# Nanobody substitutions against an FeS cluster biogenesis domain-containing protein

The target was an FeS cluster biogenesis domain-containing protein, possibly a single domain of it. The site addressed by the binder, a 123-residue nanobody, comprised one face of a helix, neighbouring strands and two loops.

Target sequence: MELHISSLAKERLKKSLGDQPGYFKLFYDTEGCGCNGIIVILIVDQPEQFDVEIDSNLFPFLVDPKQQHNLDESMKLDAEENYPAYKLSSDSNSFGSNIRVRDIRGSKTTTDESSSCLLS

Starting nanobody sequence: EVQLVESGGGVVQPGRSLRLSCAASGFSLSRNWMHWVRQAPGKGLEWIGNIWGDGSIDYNPSLKSLVTISRDDSTNTLYLQMNSLRAEDTAIYYCARSLGYVPPSYVFLIQYWGKGTLVTVSS

All structures and binding effects described here were computed, and none was measured. Numbering is sequential along each chain and follows no antibody scheme. Each mutant was made from the running best and compared with it.

## The helix lysines and the Pro21 loop

S56D, in CDR2, was superior by the score and became the running best. The serine had hydrogen-bonded to target Lys10, whereas the aspartate formed a salt bridge, which probably suited this basic helix face better. Binder Arg31, Asn32 and Trp33 also gained packing, although Trp52 and Asp54 lost some and Asp58 lost its salt bridge to target Lys14.

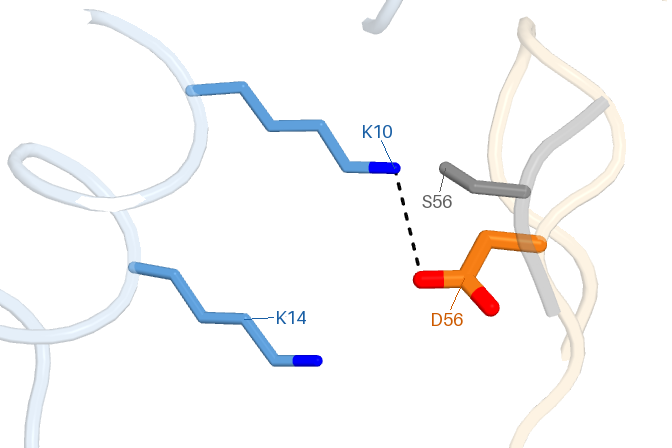
S56D is shown with the old side chain in gray, the new one in orange, and target Lys10 and Lys14 in blue. The close-ups each come from a single predicted structure, whose polar contacts are dashed; the text goes by what most predictions agree on, which may be fewer bonds.

Y106F, in CDR3, was equivalent by the score and was not retained. Both rings lay against target Pro21, so the tyrosine's hydrogen bond to target Gln20 appeared to contribute little.

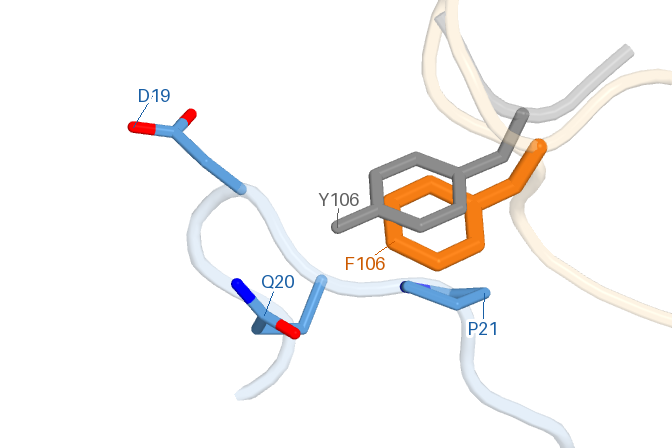
Y106F is shown with target Asp19, Gln20 and Pro21.

## The Glu53–Pro60 segment and the adjoining loop

The mutant combining N32L in CDR1 with R97K in CDR3 was inferior by the score and was discarded. Asn32 had rested on target Pro60, whereas leucine only grazed nearby residues. Lysine preserved the arginine's salt bridge to target Glu53, but binder Trp33, Trp52 and Asp54 lost packing against the helix. The effects of the two substitutions could not be separated.

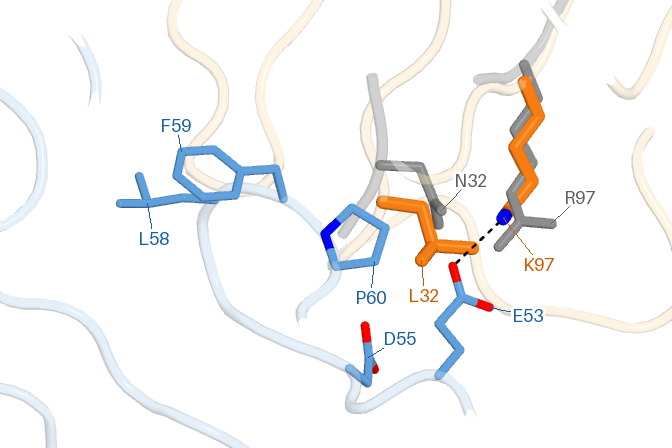
N32L and R97K are shown with target Glu53, Asp55, Leu58, Phe59 and Pro60.

Pairing N32D with G53E in CDR2 gave a mutant far inferior by the score, and it was dropped. No reliable binding arrangement was predicted. Previously, binder Asn32 had contacted target Pro60, and binder Gly53 had shared a backbone hydrogen bond with target Leu58. A glutamate may not have fitted where the backbones met, or the target's acidic strand may have repelled the added charges.

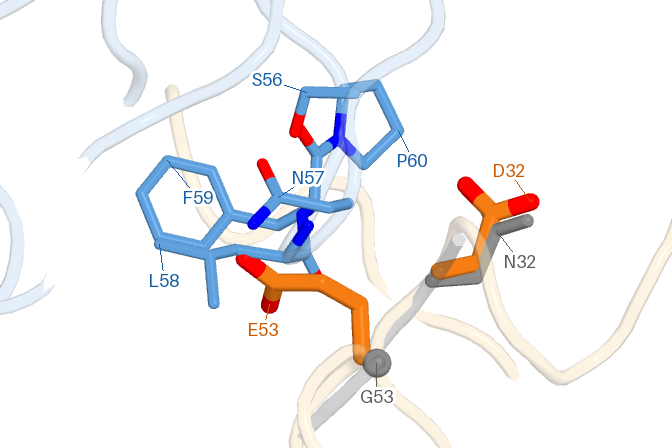
G53E and N32D are overlaid on the earlier design's pose, beside target Ser56 through Pro60.

Y101F, in CDR3, left the score essentially unchanged, and tyrosine was kept. Phenylalanine reproduced the packing on target Leu17, Asp19 and Gln20 and the backbone hydrogen bond to target Gly22, suggesting that the hydroxyl was dispensable.

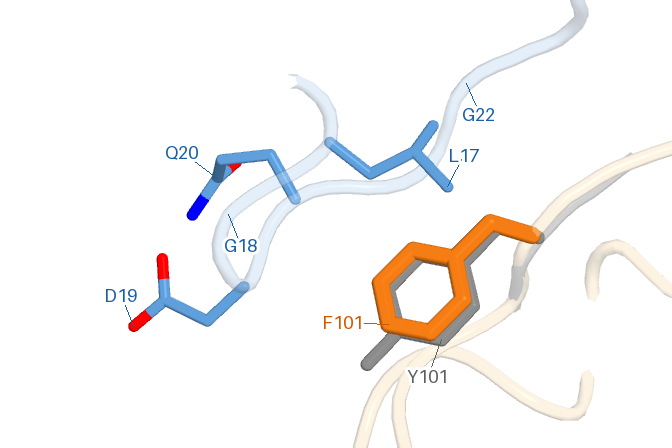
Y101F is shown with target Leu17, Gly18, Asp19, Gln20 and Gly22.

By the score, D54Y in CDR2 was far inferior, and it was rejected. The aspartate had packed against target Lys10 and Leu58 and formed a salt bridge with the lysine. The mutant could not be placed on the target with confidence, plausibly because a bulky neutral ring had replaced a compact charge partner.

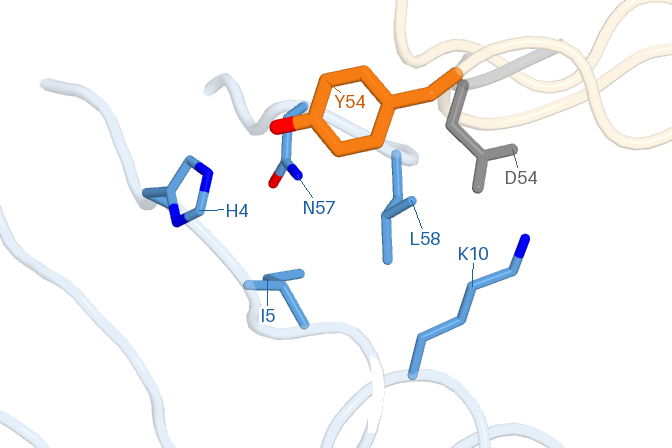
D54Y is overlaid on the earlier design's pose, beside target His4, Ile5, Lys10, Asn57 and Leu58.

N32F, in CDR1, proved superior by the score and was carried forward. Like asparagine, phenylalanine contacted target Pro60, but its flat aromatic face probably matched the proline ring better. Binder Asp58 regained its salt bridge to target Lys14, and binder Asp56 packed on target Lys10 while nearing the like-charged Glu11. Losses included the salt bridge from binder Arg97 to target Glu53, so the effect may not have been purely local.

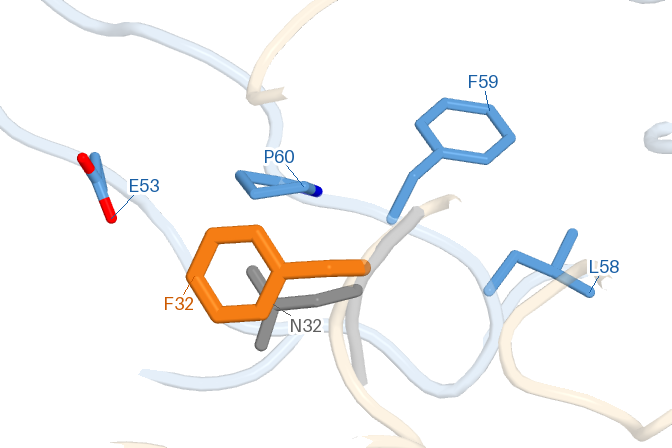
N32F is shown with target Glu53, Leu58, Phe59 and Pro60.

The CDR3 substitution L109Q scored on a par with the running best and was not adopted. Leucine had packed against target Pro21, which glutamine scarcely reached, and binder Tyr106 lost its hydrogen bond to target Gln20. Neither contact seemed critical.

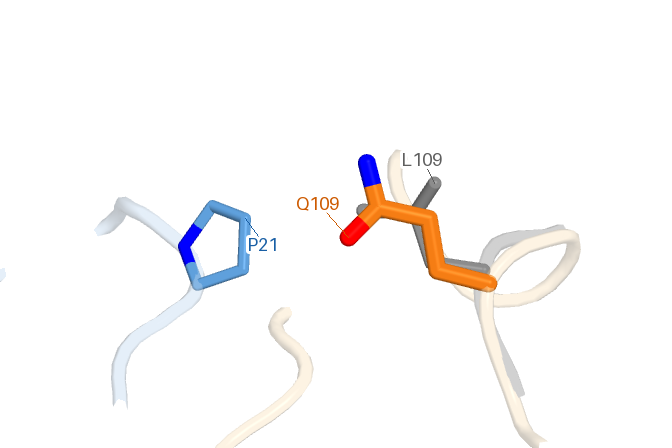
L109Q is shown with target Pro21.

## The surface around Phe59 and its charged borders

W52Y, in CDR2, was far inferior by the score, so tryptophan stayed. It had spanned target Lys10, Lys14 and Phe59, whereas tyrosine reached Lys14 and Leu58. Binder Asp56 also lost its packing on target Lys10. The larger indole was probably needed to bridge the helix and the Phe59 loop.

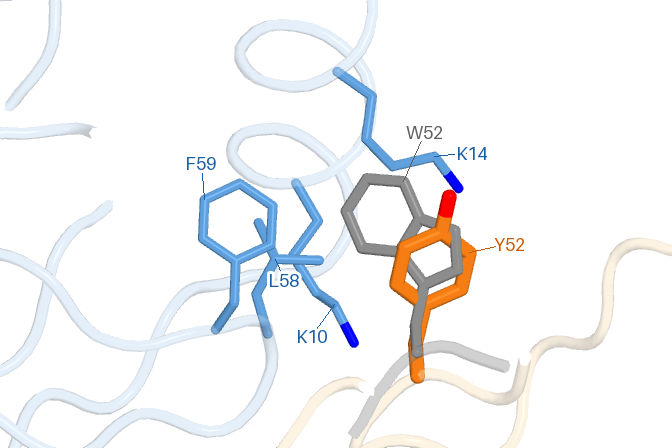
W52Y is shown with target Lys10, Lys14, Leu58 and Phe59.

With R31H in CDR1, the nanobody was superior by the score, and this mutant became the running best. The arginine's salt bridge to target Glu2 gave way to histidine packing on target Asp55. A compact ring may have suited this position better than a long, flexible side chain, but the contacts alone did not explain the gain.

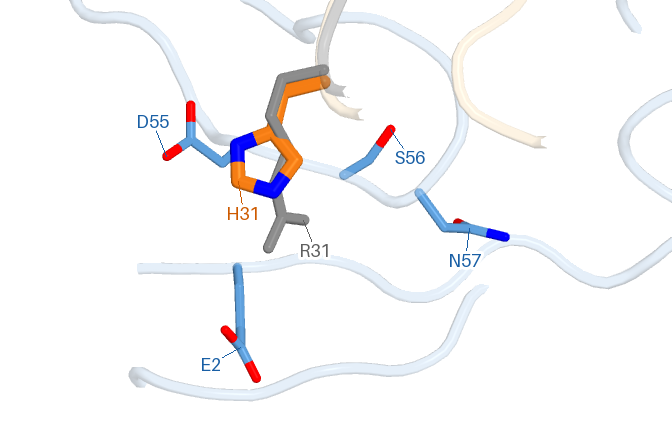
R31H is shown with target Glu2, Asp55, Ser56 and Asn57.

W33L in CDR1 and D58E in CDR2 were together superior by the score, and both were carried forward. Leucine maintained the packing on target Phe59, and glutamate the salt bridge to target Lys14. In addition, binder Trp52 now reached target Leu58, and binder Tyr101 reached target Phe59. A smaller hydrophobic residue and a longer acid may have let the loops settle more closely, although neither was tested alone.

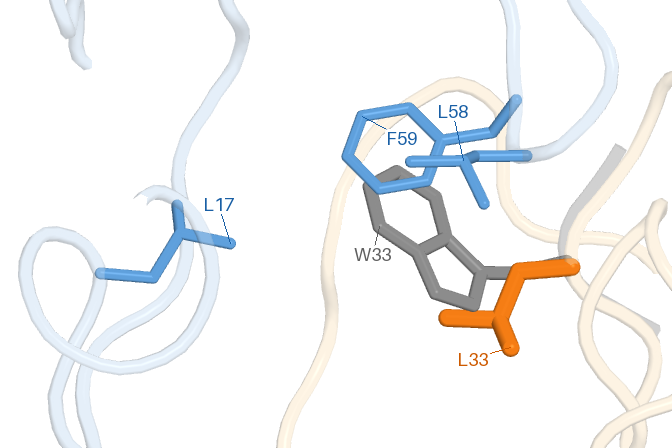
W33L is shown with target Leu17, Leu58 and Phe59.

G100I, in CDR3, yielded a mutant far inferior by the score, which was set aside. Glycine had only brushed target Gly22, Tyr23 and Phe59, whereas isoleucine packed on target Pro21, Gly22 and Tyr23. However, binder Leu33, Trp52 and Leu99 lost packing on target Phe59, Lys10 and Tyr23, respectively. The branched side chain probably acted as a wedge, gaining local contact at the expense of the wider interface.

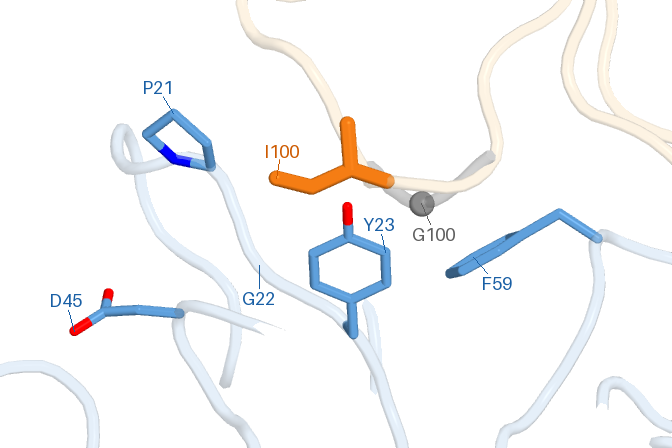
G100I is shown with target Pro21, Gly22, Tyr23, Asp45 and Phe59.

The CDR2 substitution D54L was far inferior by the score and was not kept. Leucine retained packing on target Lys10 and the backbone hydrogen bond to target Asn57, but the lysine lost both this salt bridge and its contact with binder Trp52. A new hydrogen bond from binder Tyr101 to the backbone of target Gly18 evidently did not compensate. Together with D54Y, this pointed to a need for negative charge here.

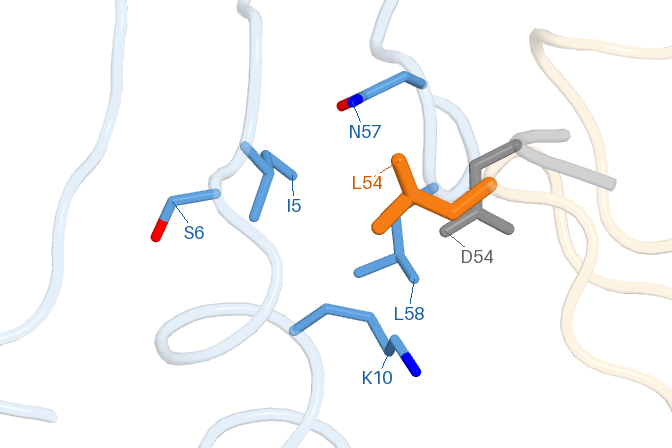
D54L is shown with target Ile5, Ser6, Lys10, Asn57 and Leu58.

L33F, in CDR1, was inferior by the score, and leucine remained. Both residues packed on target Phe59, so the contacts offered no explanation. A preference for a smaller, aliphatic side chain would also fit the earlier replacement of tryptophan.

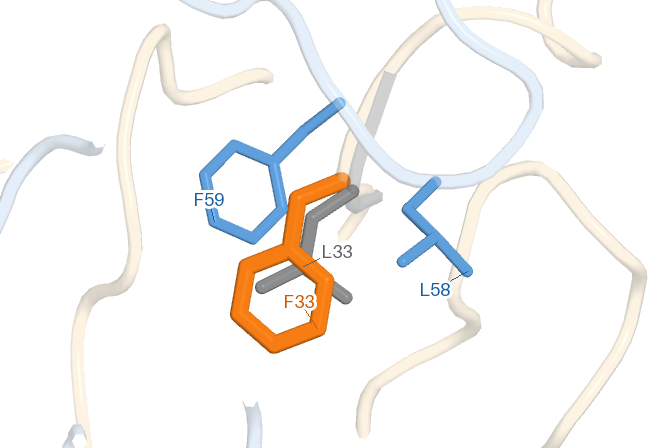
L33F is shown with target Leu58 and Phe59.

## The Pro21 contact

L109F, in CDR3, was comparable by the score to the running best and did not replace it. Phenylalanine lay against target Pro21 as leucine had. Given the similar result with glutamine, this position appeared permissive.

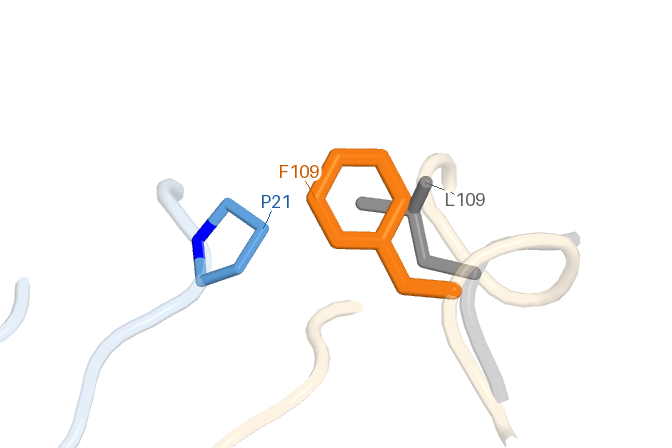
L109F is shown with target Pro21.

## The interface as a whole

The best design overall carried R31H, N32F, W33L, S56D and D58E. It was far superior to the starting nanobody by the score, and its interface was predicted with confidence.

Final nanobody sequence: EVQLVESGGGVVQPGRSLRLSCAASGFSLSHFLMHWVRQAPGKGLEWIGNIWGDGDIEYNPSLKSLVTISRDDSTNTLYLQMNSLRAEDTAIYYCARSLGYVPPSYVFLIQYWGKGTLVTVSS

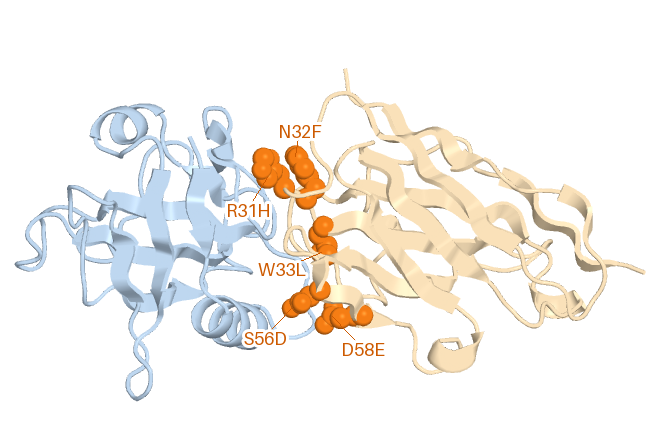
The final complex is shown with the target in pale blue, the binder in pale orange, and the side chains that differ from the start as orange spheres.

The predictions favored an acidic CDR2 facing the helix, with binder Asp54 and Asp56 paired to target Lys10 and an acid at binder position 58 paired to target Lys14. They also favored hydrophobic side chains of particular sizes: binder Trp52 between the helix and target Phe59, binder Leu33 against that phenylalanine, and binder Phe32 on target Pro60. Histidine was preferred to arginine at binder position 31. In CDR3, either tyrosine or phenylalanine served at positions 101 and 106, and position 109 tolerated varied chemistry.

The predictions argued against neutral replacements for binder Asp54, a smaller ring at position 52, phenylalanine at position 33 and bulk at Gly100. Keeping binder Gly53, where the two backbones met, also seemed prudent, although it was changed only alongside another substitution.